# Mutations in a minibinder against peptide deformylase

The target is peptide deformylase from Candidatus Magasanikbacteria.

Target sequence: MARLPIITLPNPKLRNPSATVDPAALRTKTIQTLIADMIPTMYVSDGIGIAAPQVGHNVQICVVGKAALPKGKYAIDGIDPSQDLVLVNPTWEKTSRKTSWDTEGCLSVPKTYGKVKRFLHITVEALGRDGRTLSFDASHFFARVIQHEVDHLNGILFIDKAKDIYTVDKEEENQNENSTLTI

Starting binder sequence: MENFDEYMKDFKKFVFKRLKKLYPNKSDEEVEEMLDKHANKVEKLFEEGKVDQYEAIDLISEIANVI

In silico complex, binder last:
């Protein structure tokens, strides 16, 4: 497994719509190697999700980190919460009109944050890494991560939807930390 | 019966790493204290039945800009 370079703005690959993965191609070494490399790339970058366009590949593949997966009585049949969740050709639809605002950032838009409105409850259709059909409900943070990653597959960045966008300068961040050490 | 620690351990590890990036000059102990202070408040709400697992994750995520 290898660490892949993260693509950032203004690289046009972030804006290209991603191609559907042929289920027959999913088992190829090329696609499986891409998935295997996306996972460590997500972790090295301390991400909770990653989409293939972010590593320069415009295919409909994303990963949701296991820390975002529901557990215990909320666990989803067919999804092992001890493993990162690979979604191939994912689609989602809201199952409720309820929304929430929360702060999002993205490795492809460095040092930038904003408040984004997402649906609280969605249903998701996708293929798993092994090509089997996944159909499940997602809620709250789990749903937010999926909506964020699927937007990448459509060439949409969180800044397109965000309000109160701000940037954090590394030098200013260090100075503020020294003067304000509490939350 | 829901168990807060079982549900939150992986997420708290993720938030800790994110807080270390947000506050690179803080020691591990300082960051852990920040996280624990906030997470303990959320745990109390969870134990009182005022929030569920999804809501608890949302509240914990507020300190770290987690996506």
């Amino acid at each position: 497994m290898a660490r892949l370079p993260i693509i950032t703005l203004p690289n046009p690959k972030l804006r290209n719509p991603s191609a559907t993965v042929d289920p027959a191609a999913l088992r190829t070494k090329t696609i499986q190697t891409l998935i295997a490399d996306m996972i460590p790339t997500m972790y090295v970058s301390d991400g909770i999700g990653i989409a293939a366009p972010q590593v320069g590949h415009n295919v409909q593949i994303c990963v949701v980190g296991k820390a975002a997966l529901p557990k215990g009585k909320y666990a989803i049949d067919g999804i092992d919460p001890s493993q990162d969740l690979v979604l191939v050709n994912p689609t989602w639809e809201k199952t409720s009109r309820k929304t929430s605002w929360d702060t999002e950032g993205c490795l492809s838009v460095p040092k930038t944050y904003g408040k984004v409105k997402r649906f609280l409850h969605i249903t998701v259709e996708a293929l798993g890494r092994d090509g089997r059909t996944l159909s499940f409900d997602a809620s709250h943070f789990f749903a937010r991560v999926i909506q964020h990653e699927v937007d990448h597959l459509n060439g949409i960045l969180f800044i397109d939807k965000a309000k109160d966008i701000y940037t954090v300068d590394k030098e200013e961040e260090n100075q503020n930390e020294n003067s304000t050490l509490t939350i | 019966m829901e168990n807060f620690d079982e549900y939150m351990k992986d997420f708290k590890k993720f938030v800790f790493k994110r807080l270390k990036k947000l506050y690179p000059n803080k020691s591990d102990e300082e960051v852990e204290e920040m996280l624990d202070k906030h997470a303990n408040k959320v745990e109390k709400l969870f134990e009182e039945g005022k929030v569920d697992q999804y809501e608890a994750i949302d509240l914990i995520s507020e300190i770290a800009n987690v996506i």

All structures and changes in binding described here are computational predictions, and none has been checked by experiment.

## 1. Arg18 to Gln

Binder Arg18, in helix 1, hydrogen bonds to the backbone of target Asp46. Mutating it to Gln is predicted to weaken binding greatly, and the binder can no longer be placed reliably on the target. Gln can also donate a hydrogen bond, but its shorter, uncharged side chain may be an insufficient anchor within the starting interface. The starting sequence remains the best design so far.

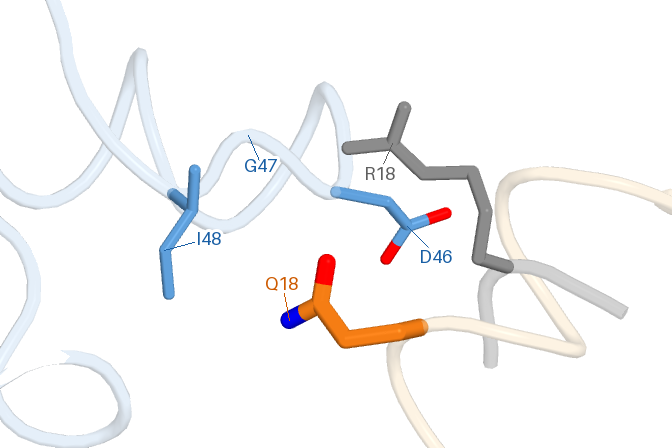
Arg18 to Gln, laid onto the starting pose, with the old side chain in gray, the new one in orange and target Asp46, Gly47 and Ile48 in blue. Throughout, dashed lines are the polar contacts of just the one model drawn; the text follows the consensus of the predictions, so the two can differ.

## 2. Gln53 to Trp

In helix 3, binder Gln53 hydrogen bonds to the backbone of target Lys71 and rests against Tyr74. With Trp here, predicted affinity is essentially unchanged. The indole lies against target Leu69, Pro70 and Tyr74, and the residue's backbone hydrogen bonds to Tyr74. The broader packing may simply offset the lost bond to Lys71. Gln53 is retained.

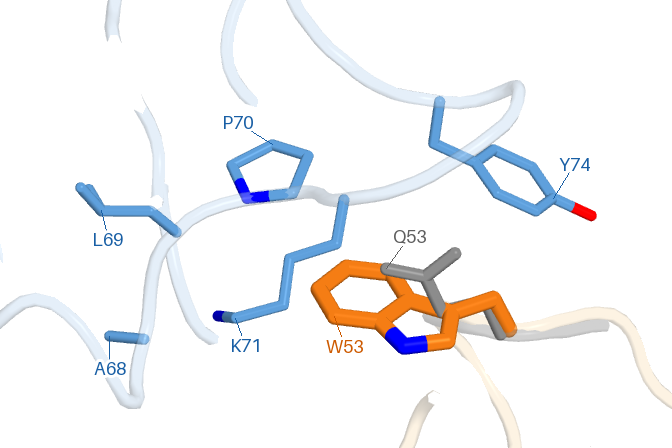
Gln53 to Trp beside target Leu69, Pro70, Lys71 and Tyr74.

## 3. Tyr54 to Val

Binder Tyr54, in helix 3, spans two stretches of the target, touching Pro70 and Tyr74 in one and Ser139 and His140 in the other. Predicted binding is much weaker with Val, and no dependable bound arrangement emerges. Val is probably too short to bridge these surfaces, and its β-branched shape is less suited to a helix. The mutation is dropped.

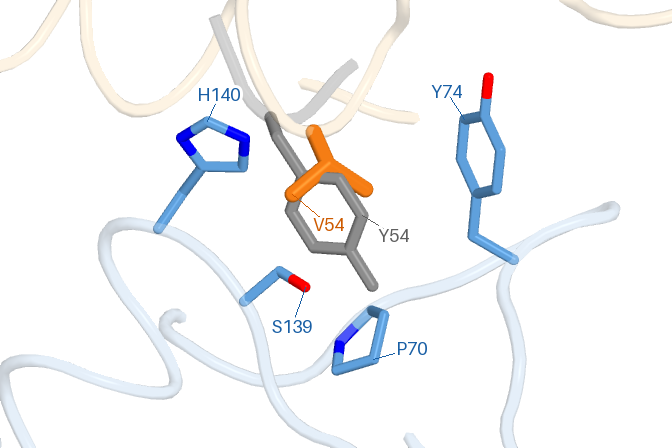
Tyr54 to Val among target Pro70, Tyr74, Ser139 and His140.

## 4. Asp10 to Tyr and Lys17 to Tyr

This design places Tyr at two sites in binder helix 1: Asp10, which contacts target Ala67, and Lys17, which only grazes target Asp46. The pair is predicted to be very harmful, leaving the binder's position uncertain. Two bulky rings may crowd the target loops, or the lost charges may matter, but the effects cannot be separated. Neither mutation is kept.

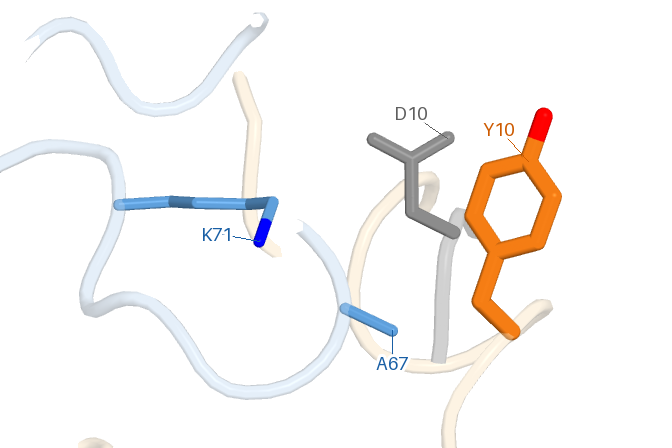
Asp10 to Tyr near target Ala67 and Lys71.

## 5. Asp58 to Gly

Binder Asp58, in helix 3, lies against target His140 and hydrogen bonds both to it and to the backbone of Phe141. Replacing it with Gly is predicted to be harmless, though no improvement. Gly58 makes only glancing contact with target Asp102 and Phe141, and the binder shifts. Binder Tyr54 now meets target Phe142, binder Glu55 meets His140, and binder Ser61 meets Phe141. This packing plausibly compensates for the missing hydrogen bonds. Asp58 stays.

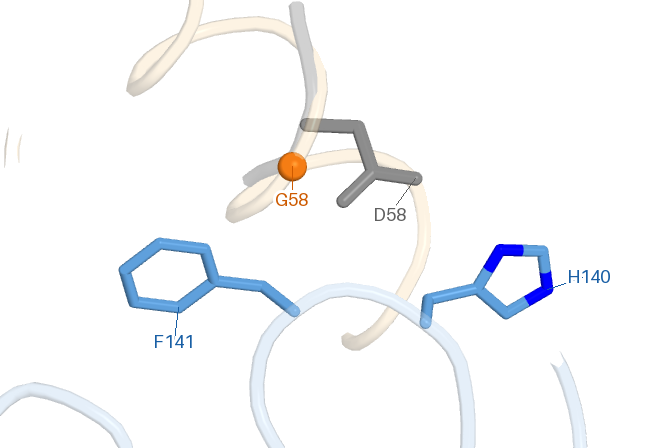
Asp58 to Gly next to target His140 and Phe141.

## 6. Tyr54 to Leu

Binder Tyr54, which contacts target Pro70, Tyr74, Ser139 and His140, now becomes Leu. Predicted affinity holds about level. Leu keeps the contacts with Tyr74 and His140 as the binder repositions. Binder Tyr7 leaves target Gly72 for Leu69, Pro70 and a hydrogen bond to the Ala68 backbone, while binder Asp10 loses target Ala67 and binder Gln53 loses its bond to target Lys71. Unlike Val, Leu seems long enough to bridge the site, so a ring appears dispensable. Tyr54 is retained.

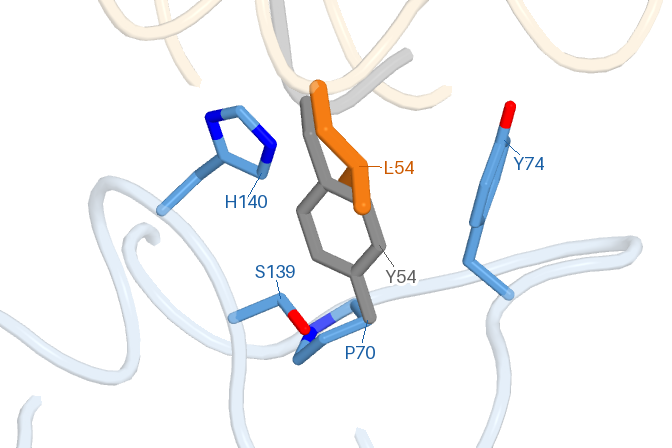
Tyr54 to Leu with target Pro70, Tyr74, Ser139 and His140.

## 7. Lys26 to Arg

Binder Lys26 sits in a loop and has no persistent contact with the target. Mutation to Arg leaves predicted binding much as it was. Arg finds no lasting partner either, and exchanging one positive side chain for another here probably alters little. It is not carried forward.

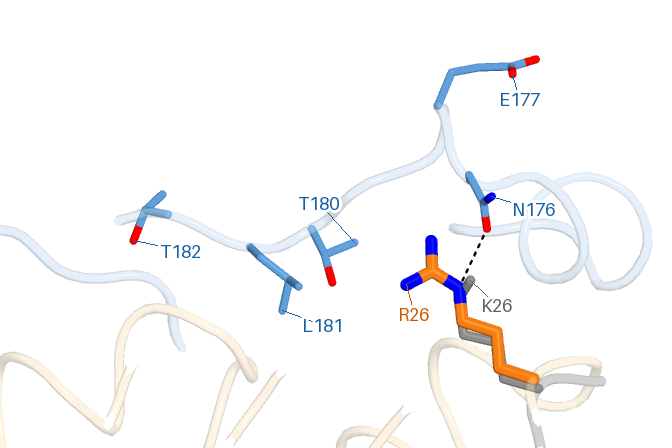
Lys26 to Arg, shown with target Asn176, Glu177, Thr180 and Leu181.

## 8. Tyr7 to Leu and Ile57 to Phe

Binder Tyr7, in helix 1, lies against target Lys71 and Gly72, while binder Ile57, in helix 3, touches target Phe141. Changing them to Leu and Phe, respectively, is predicted to strengthen binding greatly.

Leu7 keeps only the Lys71 contact, whereas Phe57 reaches target Ala68 and Leu69 as well as Phe141. Nearby, binder Glu55 gains contact with target His140, and binder Asp58 settles against Phe141, although it also approaches the like-charged target Asp102. A plausible explanation is that the larger ring fills the nonpolar space between two target loops, but neither mutation is tested alone. Both are carried forward in the new best design so far.

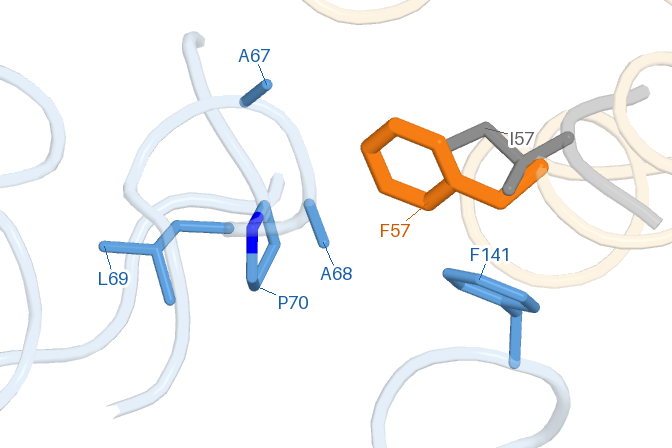
Ile57 to Phe among target Ala68, Leu69 and Phe141.

## 9. Phe11 to Val

From helix 1, binder Phe11 presses against target Ala67 and Phe141. Predicted affinity falls sharply when it becomes Val, and the modelled complex is no longer trustworthy. The small side chain probably leaves a gap where the ring joined two hydrophobic surfaces. Phe11 stays.

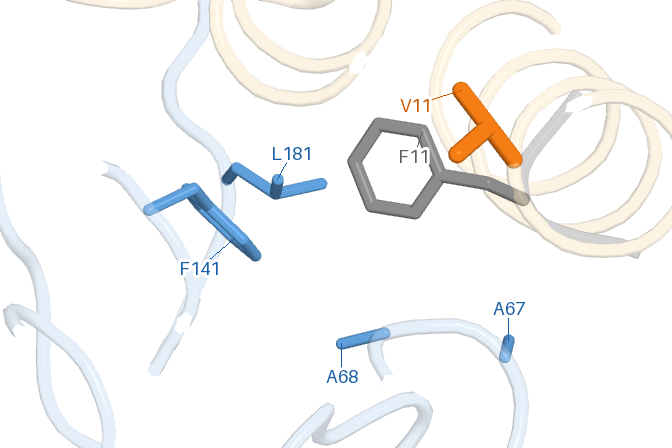
Phe11 to Val, superimposed on the earlier pose, with target Ala67, Ala68 and Phe141.

## 10. Phe57 to Tyr

This mutation adds a hydroxyl to binder Phe57, whose ring contacts target Ala68, Leu69 and Phe141. It is predicted to be neutral. In a shifted pose, Tyr57 hydrogen bonds to target Lys71 and the backbones of Ala67 and Leu69. Binder Gln53 gains packing against Lys71, binder Phe11 loses Ala67, and binder Asp58 moves away from target Asp102. Polar bonds appear to replace nonpolar packing for no net gain, and Phe57 is retained.

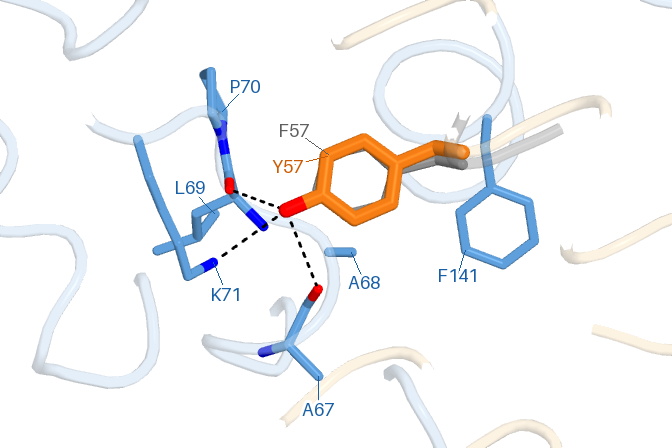
Phe57 to Tyr with target Ala67, Leu69, Lys71 and Phe141.

## 11. Leu22 to Ser and Ile67 to Thr

Binder Leu22, in helix 1, brushes target Gln175 and Ser179. The binder's terminal Ile67 has no stable contact in the best design so far, although in the starting complex it lies against target Glu104, Phe141, Arg144 and Val145. With Ser22 and Thr67, predicted binding is far weaker, and no clear binding mode is found. Both mutations remove hydrophobic bulk, which might loosen the binder's fold or cost it a terminal anchor, but the contacts do not settle the cause. Both are discarded.

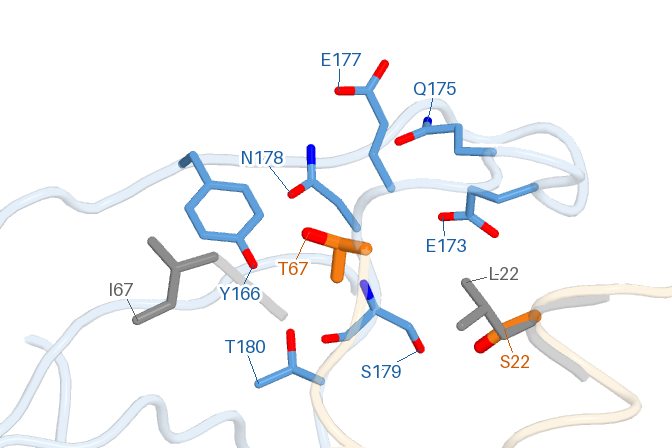
Leu22 to Ser and Ile67 to Thr, overlaid on the earlier pose, with target Tyr166, Gln175 and Ser179.

## 12. Pro24 to Arg and Gln53 to Ile

Binder Pro24, a loop residue that just reaches target Glu173, becomes Arg. Binder Gln53, which contacts target Pro70 and Tyr74 and hydrogen bonds to the Lys71 backbone, becomes Ile. Together they are predicted to weaken binding severely, with no well-defined complex. Ile cannot form that side-chain bond and may lack the broad surface that seemed to compensate in Trp. Losing Pro could also make the loop more flexible, so either mutation may be responsible. Neither is adopted.

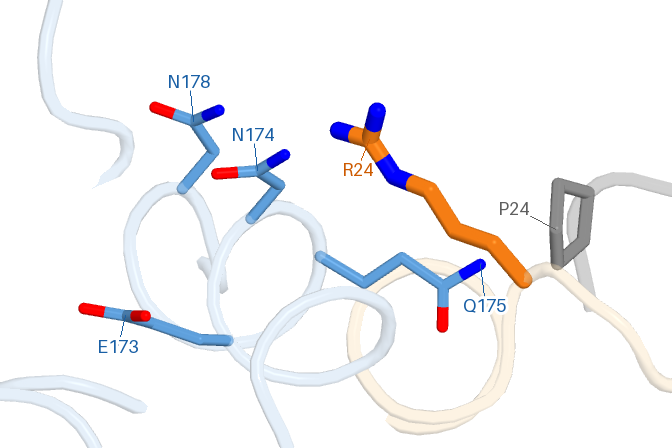
Pro24 to Arg near target Glu173, Asn174, Gln175 and Asn178.

## 13. Phe46 to Tyr and Asp52 to Glu

Binder Phe46, in helix 2, and Asp52, in the following loop, both touch target Tyr74. When they become Tyr and Glu, predicted affinity falls steeply and the docking becomes unreliable. Both mutations are conservative, but each lengthens a side chain, so space around Tyr74 may be limited on this side. Their individual effects are unknown, and neither is kept.

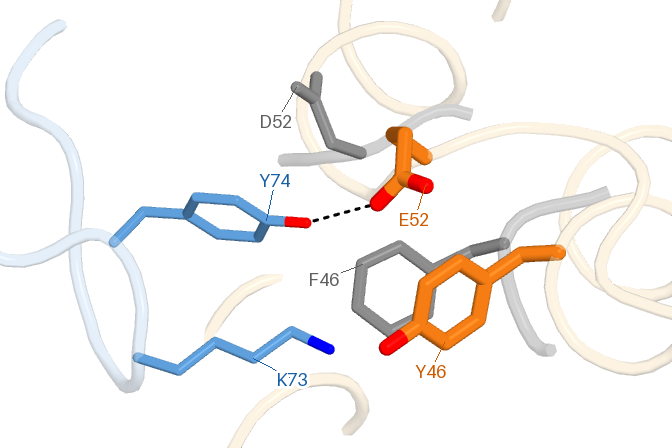
Phe46 to Tyr and Asp52 to Glu beside target Lys73 and Tyr74.

## 14. Leu7 to Phe and Leu22 to Val

In binder helix 1, Leu7 rests on target Lys71, and Leu22 lightly touches target Gln175 and Ser179. Replacing them with Phe and Val is predicted to be strongly harmful, and the binder has no convincing placement. Position 7 accommodates Tyr in the starting design, so a ring alone is an incomplete explanation. It may fit poorly once binder Phe57 is present, or Val22 may destabilize the helix. Both leucines stay.

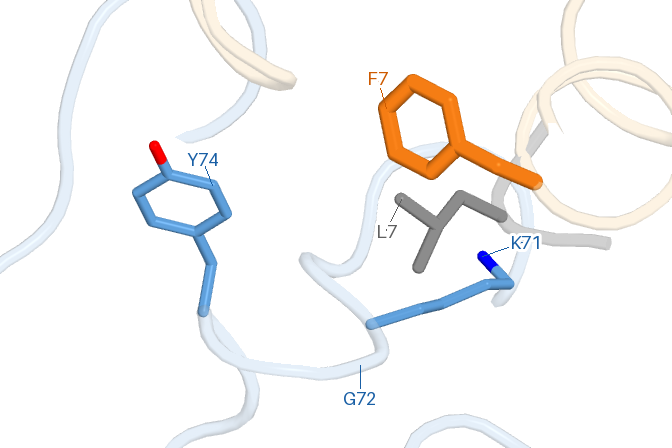
Leu7 to Phe next to target Lys71, Gly72 and Tyr74.

## 15. Arg18 to Gln alongside Leu7 and Phe57

Binder Arg18 still hydrogen bonds to the backbone of target Asp46, and Gln now replaces it in a binder carrying Leu7 and Phe57. Predicted affinity rises. Gln18 preserves the backbone bond, while neighboring binder Lys17 packs against Asp46 and forms a salt bridge with it. Elsewhere, binder Gln53 gains packing against target Lys71, binder Phe57 loses target Phe141, and binder Asp58 is no longer close to target Asp102.

Removing the positive charge of Arg may let Lys17 pair with Asp46. The contrast with design 1 suggests that this exchange pays off only when the rest of the interface holds the binder in place. This becomes the best design so far.

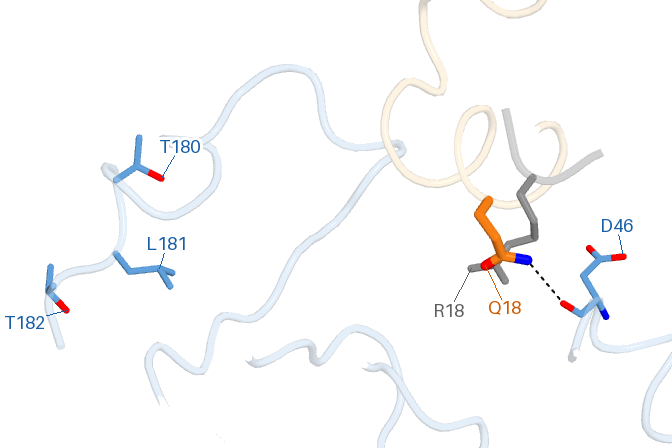
Arg18 to Gln with target Asp46, Thr180, Leu181 and Thr182.

## 16. Glu43 to Lys

Binder Glu43, in helix 2, makes no sustained contact with the target. Reversing its charge with Lys is predicted to be helpful. Lys43 has no regular partner on the target either, so the contacts do not explain the gain, although altered charge balance within the binder is one possibility. The mutation is kept.

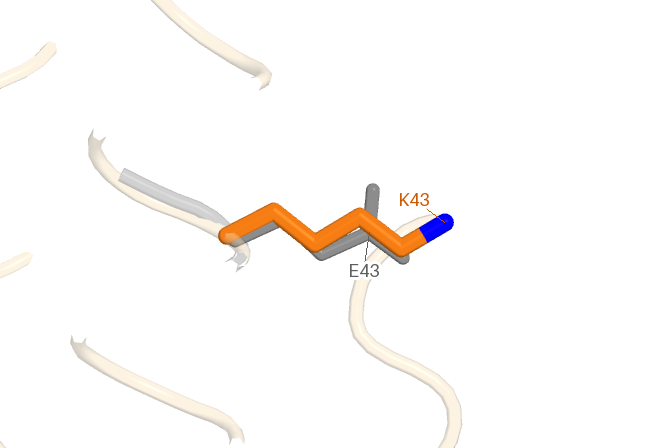
Glu43 to Lys, with no target residue near enough to show.

## The best design and what the predictions favor

Design 16 is the best overall, combining Tyr7 to Leu, Arg18 to Gln, Glu43 to Lys and Ile57 to Phe. Its interface is modelled with confidence, and its predicted binding is much stronger than that of the starting design.

Final binder sequence: MENFDELMKDFKKFVFKQLKKLYPNKSDEEVEEMLDKHANKVKKLFEEGKVDQYEAFDLISEIANVI

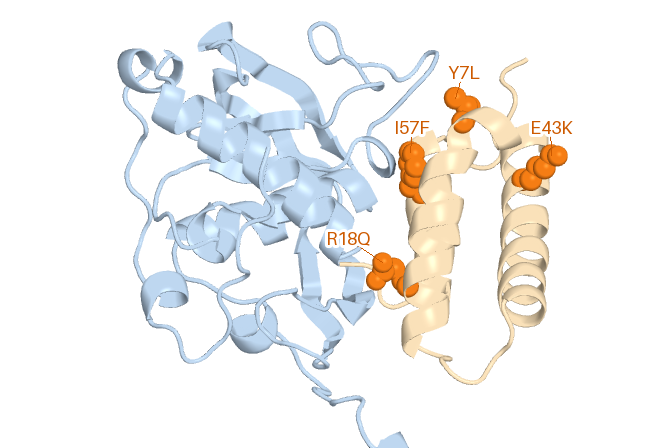
The whole final complex, with the target in pale blue, the binder in pale orange and the side chains that differ from the start as orange spheres.

The predictions favor large hydrophobic side chains facing target Ala67, Ala68 and Phe141. Binder position 11 prefers Phe to Val, and position 57 does well with Phe or Tyr when Leu occupies position 7. Position 54 appears to need enough reach to join target Tyr74 and His140, which Tyr and Leu both provide. In the final model, binder Phe14 also covers target Gly47 and Ile48, and binder Ile67 nestles among target Glu104, Phe141, Arg144, Val145 and His148, though neither position is tested alone.

Around this core, the models favor polar partners for target Asp46, with binder Lys17 at its side chain and Gln18 at its backbone, provided Leu7 and Phe57 are present. Binder position 53 accepts Gln or Trp, the hydrogen bonds of Asp58 appear replaceable, and Lys is preferred to Glu at position 43 for reasons that remain unclear.

The predictions argue against Val at binder positions 11 and 54. With less certainty, because these mutations come in pairs, they also disfavor rings at 10 and 17, smaller side chains at 22 and 67, longer ones at 46 and 52, Arg24 with Ile53, and Phe7 with Val22.